Scientist: A glutamate juts from a helix at this site on the target, a metal-binding protein, and the binder facing it is a nanobody.

The target's sequence is: MTTWITICDTCKRTDWDARAPGRTDGEALAELIETAAAAQPEVRTRRHSCLMGCTSGCNVTVQAAGKITYTLGDFEASGEAAEAIVGYAALHAVSDSGQVPYKTWPQGVKGHFVTRHPPLPPEDDTP

The starting nanobody is: QVQLVESGGGLAKPGGSLRLSCVATGTDSSIYARGWYRQAPGKDRELVAEIYLRIFRRYADSVKGRFTISRDDAKNAVYLQMSDLKSEDTAVYYCNIQLIAKEDDLPYLENYWGQGTRVTVSS

Structure prediction before any mutation:
């Protein structure tokens, strides 16, 4: 089973301009997540130019077909954030529903959940 | 069946070095973490070092800069290189593997332990 991490790569945190190397905080976090996820065959990554969560930035979405989708936010572009996000995604991939028991959460994702979305209804779910 | 075989313990002098090895067999699940814990007489078992999510490493503060964890995936092995040994490193060292398992379609972490290998550091 494969879980996707969708990474907002346009996120800019409040101190962005002071470090203007031309790379956003979202791009920096994306590079770290991509590196961490490369060793995880059950986790895939993609970038998206805006997840509309800039005030809770940086943010990512963790999703898989037929599973609950989670948006997580308020991350710094750090190695610790990247490993926590990828660790959560690896556990999400094992879950049939997308639910991950709180006891197993990486510490770095606790307090970072923004939204939860149920999976789309099955196409043949007609009353 | 998961089986863990530790080796490399023994007697060392302060300032010396030892290398612990742990070889796993019977794993057919994703490994979440693997590493080393230790237990000194009369104390609780404590984390020494681990590799988790294949590439990330943690160390106890007391061993940072002195111990190095590494792995050999072809042998399904994890190693602990212990340098600048101190008397407080005297303990039984246990190999640990955490596997991702499922119960009721939800993930959980299942722990497996070796039998322990004794490390004694004394003058």
């Amino acid at each position: 089973m494969t879980t996707w991490i969708t990474i907002c790569d346009t996120c800019k945190r409040t101190d962005w301009d002071a470090r203007a190397p031309g790379r956003t905080d979202g791009e920096a976090l994306a590079e770290l997540i991509e590196t961490a996820a490369a060793a995880q065959p059950e986790v895939r990554t993609r970038r998206h130019s805006c997840l509309m969560g800039c005030t809770s930035g940086c943010n990512v979405t963790v999703q898989a077909a037929g599973k609950i989708t989670y948006t997580l936010g308020d991350f710094e572009a750090s190695g610790e954030a990247a490993e926590a996000i990828v660790g959560y995604a690896a556990l999400h991939a094992v879950s049939d529903s997308g639910q991950v028991p709180y006891k197993t959460w990486p510490q770095g994702v606790k307090g970072h959940f923004v939204t939860r979305h149920p999976p789309l209804p099955p196409e043949d779910d007609t009353p | 069946q998961v089986q863990l075989v530790e080796s490399g313990g023994g007697l060392a002098k302060p300032g010396g070095s030892l290398r612990l090895s742990c070889v796993a067999t019977g794993t057919d699940s994703s490994i979440y973490a693997r590493g080393w814990y230790r237990q000194a007489p009369g104390k609780d078992r404590e984390l020494v070092a681990e590799i988790y999510l294949r590439i990330f490493r943690r160390y106890a503060d007391s061993v940072k800069g002195r111990f190095t964890i590494s792995r050999d995936d072809a042998k399904n092995a994890v190693y602990l290189q212990m340098s600048d040994l101190k008397s407080e490193d005297t303990a039984v060292y246990y190999c640990n593997i955490q596997l991702i398992a499922k119960e009721d379609d939800l993930p959980y972490l299942e722990n497996y332990w070796g039998q322990g290998t004794r490390v004694t550091v004394s003058s």

How are its variants judged?

Colleague: Structures and binding changes alike are computed, not measured, and reflect how a structure prediction model rates each variant's interface. Each is compared with the reference, the best design so far. Numbering runs sequentially along each chain, without an antibody scheme.

Scientist: In the binder's CDR3, I100 rests against the target's L91 and V94. What does I100Q do?

Colleague: It is predicted to weaken binding greatly, and the model cannot place the variant reliably. Those target residues form a hydrophobic patch on a helix, which probably suits isoleucine better than a polar amide.

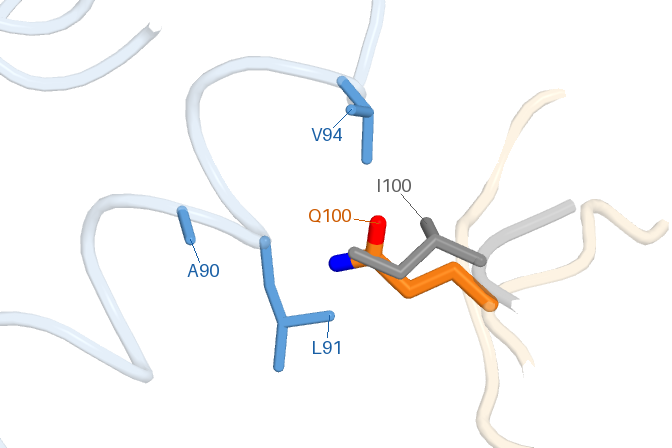
I100Q near target A90, L91 and V94, with the old side chain gray, the new one orange and target residues blue. Here and below, any dashes link polar atoms that lie close in one sampled model; the text follows the consensus of the predictions, so the two can differ.

Scientist: P107, in the same loop, nestles among the target's L91, V94, S95 and P101. What about P107T?

Colleague: That ranks far worse, with no dependable bound arrangement, so the starting design remains the reference. Proline likely both fills this nonpolar spot and restrains the loop's backbone, which threonine would do less well.

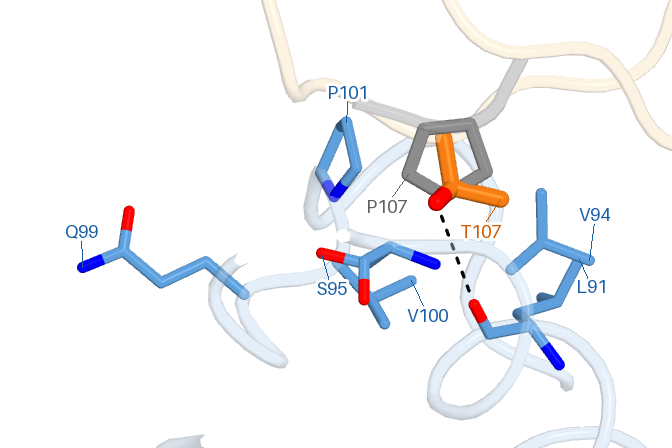
P107T among target L91, V94, S95 and P101.

Scientist: In CDR2, Y52 touches that glutamate, the target's E83, and hydrogen-bonds to it. How does Y52F fare?

Colleague: It ranks better and becomes the reference. F52 still lies against E83, without the hydrogen bond. The binder's Y32, L53 and I100 gain contacts with target L91, V86 and A90 respectively, while its K102 loses a hydrogen bond to the target's V94 backbone. Removing the hydroxyl may let the binder settle more snugly along the helix.

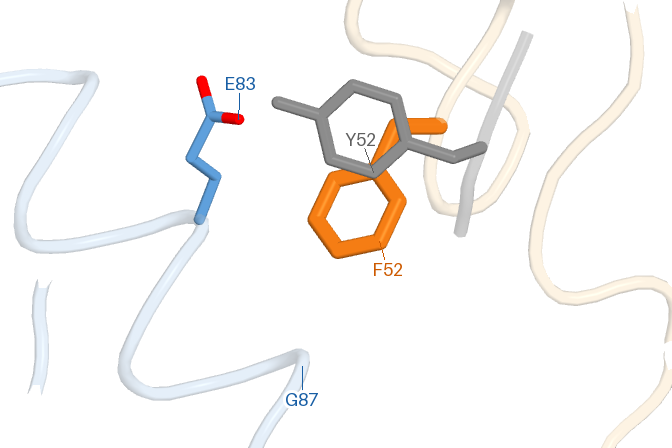
Y52F beside target E83 and G87.

Scientist: Y32, in CDR1, now covers the target's G87 and L91. What happens with Y32S?

Colleague: The model finds it much less likely to bind and offers no trustworthy placement. Glycine leaves an open spot on a helix that a ring can cover, and serine is probably too short to reach it.

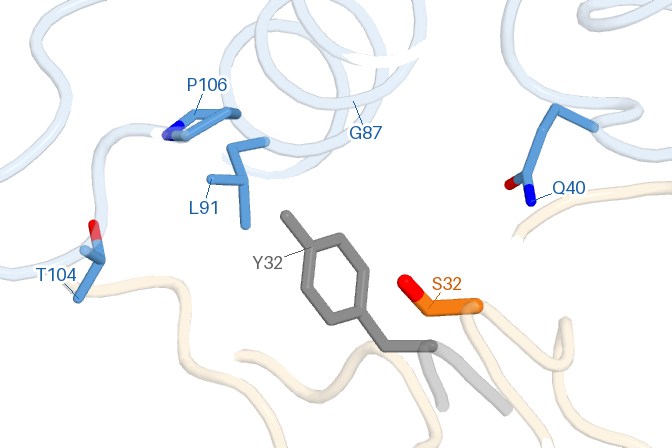
Y32S near target Q40, G87 and L91.

Scientist: L53, in CDR2, contacts the target's Q40, V86 and G87, and its backbone hydrogen-bonds to Q40. The binder's I100 meets target A90, L91 and V94. What about L53H with I100H?

Colleague: Together they are predicted to be very harmful, leaving the binding arrangement uncertain. Polar histidine rings plausibly fit poorly on these largely nonpolar surfaces, though neither substitution can be blamed separately.

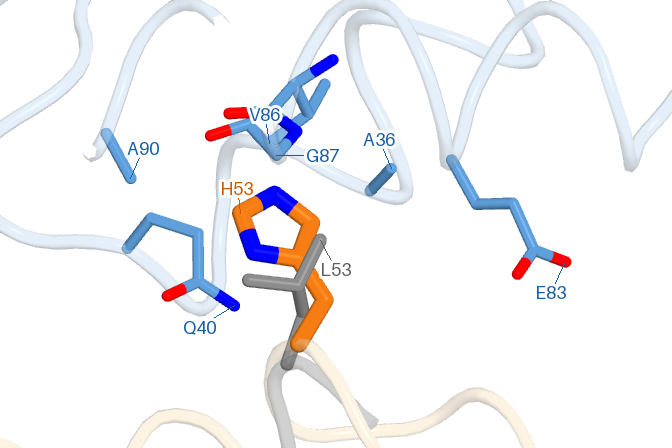
L53H, laid onto the reference's pose, near target Q40, E83, V86 and G87.

Scientist: D105, in CDR3, makes a backbone-to-backbone hydrogen bond with the target's D96, and the two acidic residues touch. What does D105G do?

Colleague: It is predicted to strengthen binding, and joins Y52F in the reference. G105 keeps the backbone bond, which needs no side chain. The likely benefit is relief from repulsion between neighboring negative charges, though glycine's flexibility could also contribute.

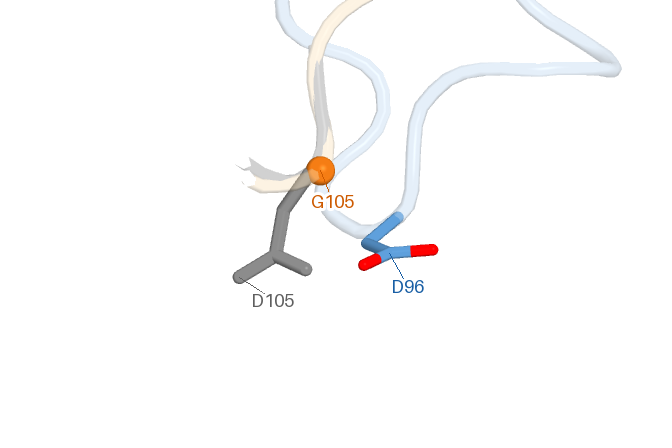
D105G beside target D96.

Scientist: The binder's F52 lies against target E83 and G87, and L106, in CDR3, against target Q99 and P101. How about F52Y with L106V?

Colleague: That variant ranks worse. Y52 regains its hydrogen bond to E83, as does binder K102 to the target's V94 backbone. But V106 reaches only P101, and binder Y32 loses its hold on target G87 and L91. This partly reverses the changes seen with Y52F, suggesting the hydroxyl interferes with packing, although the shorter valine may cost something too.

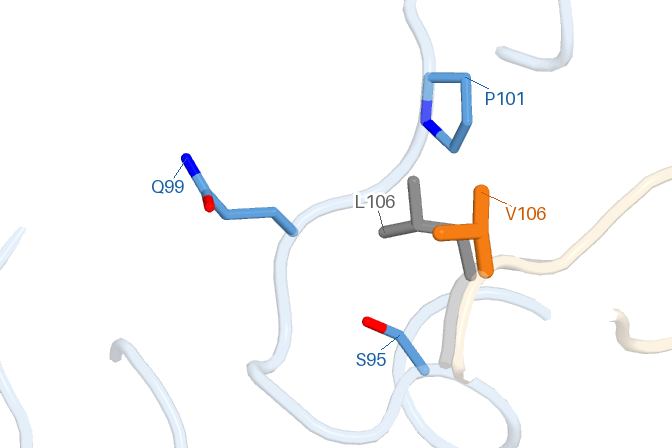
L106V near target S95, Q99 and P101.

Scientist: In the reference, Y32 touches target G87 and L91 and hydrogen-bonds to the G87 backbone, while binder L53 still meets target Q40, V86 and G87. What comes of Y32M with L53P?

Colleague: Predicted binding is far weaker, and no reliable complex emerges. Methionine lacks tyrosine's ring and hydroxyl, while proline removes a backbone NH and could distort CDR2 near Q40. Either or both might be responsible.

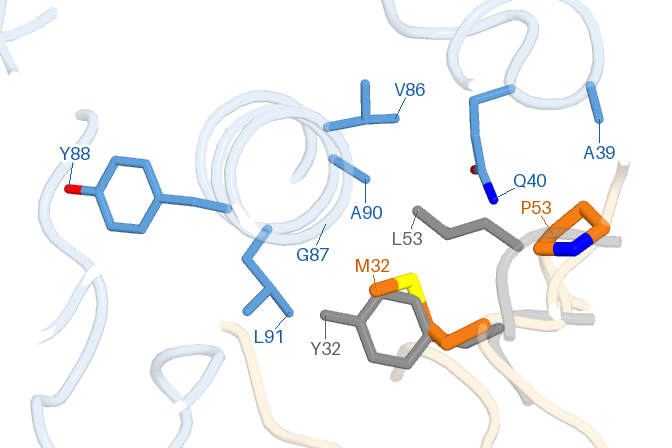
L53P and Y32M near target Q40, V86, G87 and L91.

Scientist: And Y32G alone, removing the side chain that meets the target's G87 and L91?

Colleague: It is less likely to bind, by the model. G32 makes no lasting target contact. Binder L53 loses its bond to target Q40 and its contact with G87, while picking up A36, and binder L109 now touches target T104. The tyrosine may therefore help position neighboring loops. The contacts don't explain why serine, in an earlier reference, costs more than glycine.

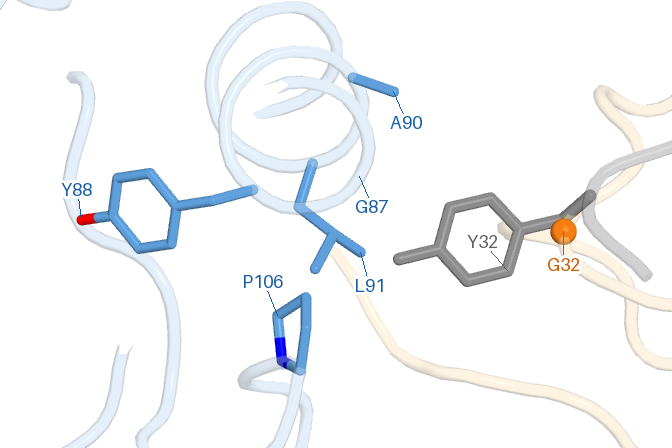
Y32G near target G87, Y88, A90 and L91.

Scientist: S30, in CDR1, only grazes the target's P41 and E42, and binder F52 leans on target E83 and G87. What about S30P with F52T?

Colleague: The pair is predicted to be helpful, and both substitutions enter the reference alongside D105G. T52 hydrogen-bonds to E83, and P30 just brushes target E42 and V94. Binder Y32 still touches G87 but loses its hydrogen bond there and its contact with target L91. Threonine may reach the glutamate without tyrosine's bulk, and proline may stiffen CDR1, but their contributions can't be separated.

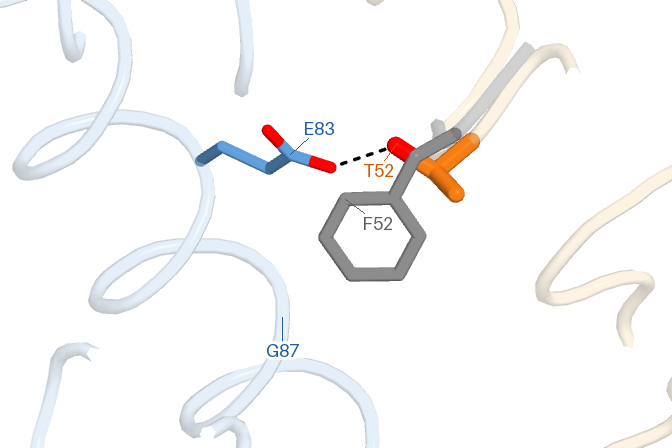
F52T beside target E83 and G87.

Scientist: The binder's G105 has its backbone bond to target D96, and L106 spans target Q99 and P101. How does G105S with L106I compare?

Colleague: It ranks worse than the reference. S105 keeps the backbone bond and adds packing and another hydrogen bond with D96, while I106 loses Q99. Perhaps the added bond cannot repay the loss of leucine's reach or glycine's backbone freedom.

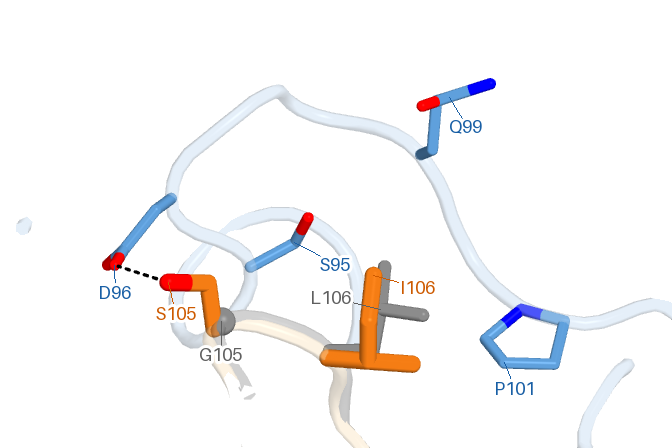
G105S and L106I near target D96, Q99 and P101.

Scientist: R58, in CDR2, forms a salt bridge with the target's E83. What if R58A accompanies L106I, again replacing the leucine on target Q99 and P101?

Colleague: This combination is predicted to weaken binding. A58 has no stable contact with the target, and I106 again touches only P101. Losing the salt bridge is a plausible cost, but every variant replacing L106 loses Q99 and ranks worse, so that position is suspect too. Neither substitution appears alone.

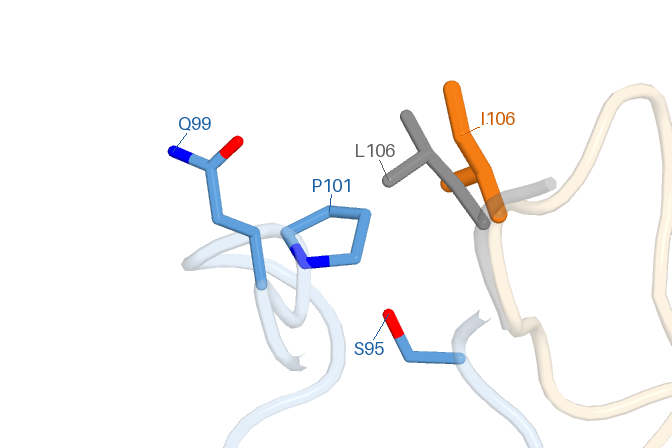
L106I near target S95, Q99 and P101.

Scientist: The binder's T52 hydrogen-bonds to target E83. What does T52V do?

Colleague: It is predicted to be harmless, ranking about the same, and the reference keeps threonine. Valine has a similar shape and rests against E83 without a hydrogen bond. Since tyrosine makes that bond yet trails phenylalanine, fit seems to matter more here than hydrogen bonding.

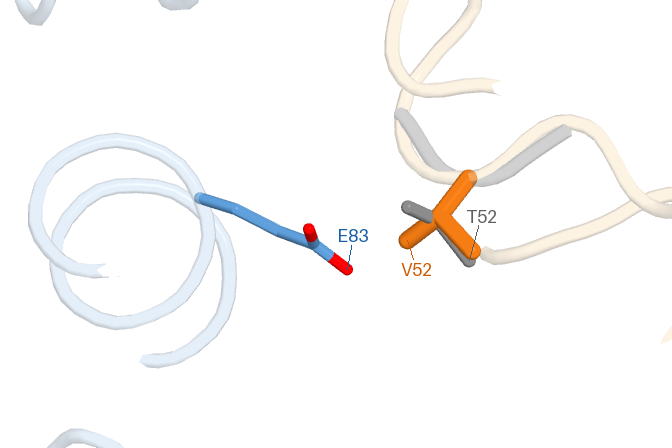
T52V beside target E83.

Scientist: F56, in CDR2, sits on the target's helical residues A36, A82 and E83. How about F56W?

Colleague: The model rates it less likely to bind. W56 touches the same residues, while binder T52 loses its hydrogen bond to E83. T52V suggests that loss alone is tolerable, so the larger ring may instead be nudging CDR2 out of position.

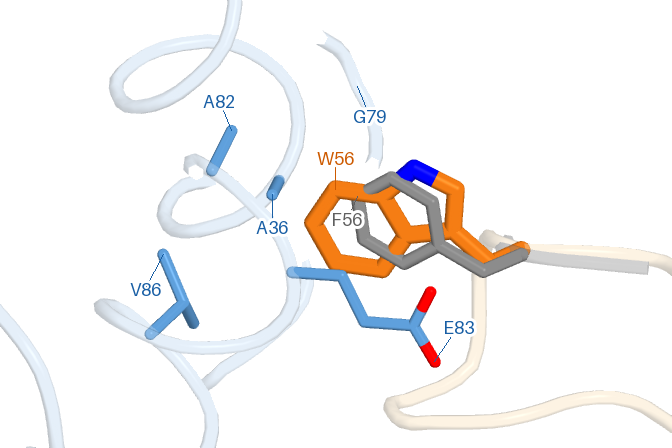
F56W near target A36, A82 and E83.

Scientist: Binder L53 now lies among target Q40, E83, V86 and G87, with its backbone bonded to Q40, and G105 pairs with the target's D96 backbone. What about L53W with G105N?

Colleague: That ranks far worse. W53 loses the Q40 hydrogen bond and the V86 contact, and reaches target A90. N105 keeps the backbone bond and presses against D96. Elsewhere, binder Y32 leaves G87, T52 loses its bond to E83, and I55 trades target T35 for E83. These shifts suggest that tryptophan crowds the helix, though asparagine may share the blame.

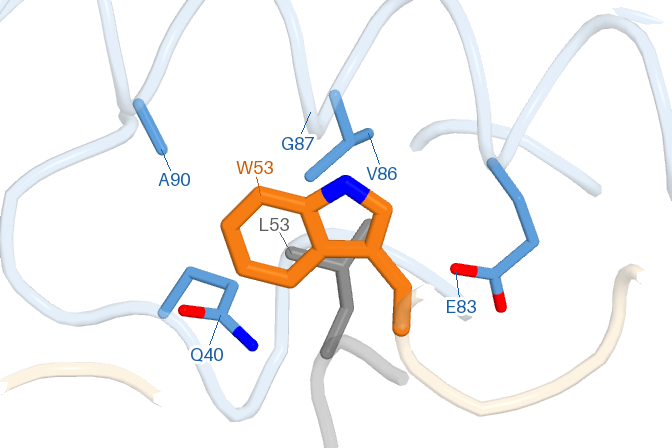
L53W among target Q40, E83, V86, G87 and A90.

Scientist: Which design comes out best overall?

Colleague: The one carrying S30P, Y52T and D105G relative to the start. It ranks far better than the starting design, and its interface is predicted with confidence.

Its sequence is: QVQLVESGGGLAKPGGSLRLSCVATGTDSPIYARGWYRQAPGKDRELVAEITLRIFRRYADSVKGRFTISRDDAKNAVYLQMSDLKSEDTAVYYCNIQLIAKEDGLPYLENYWGQGTRVTVSS

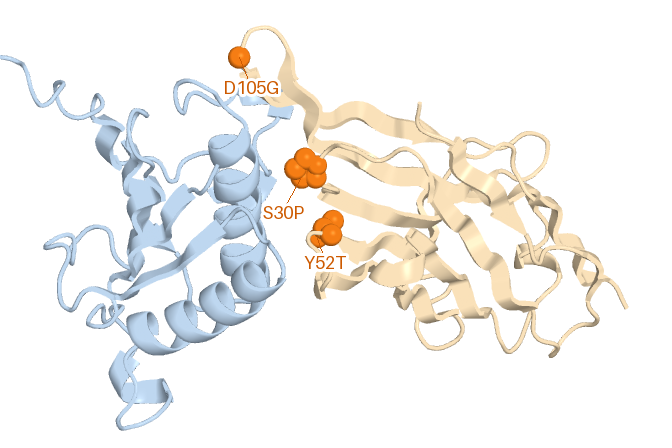
The whole final complex, with the target pale blue, the binder pale orange and side chains that differ from the start as orange spheres.

Scientist: So what does this target want from a binder?

Colleague: The predictions favor nonpolar packing along the target's helix from V86 to V94. Single substitutions support the binder's aromatic Y32, aliphatic I100 and rigid P107, with F56 preferred to tryptophan nearby. Leucine appears to suit binder positions 53 and 106, though that evidence comes from paired substitutions.

Around the target's E83, they favor a compact threonine or valine at binder position 52, and possibly the R58 salt bridge. Facing target D96, they favor glycine at 105, keeping the backbone bond, while binder K102 supplies an opposite charge. By the model, the things to avoid are polar replacements on the hydrophobic patch, an acid beside D96, and extra bulk in CDR2.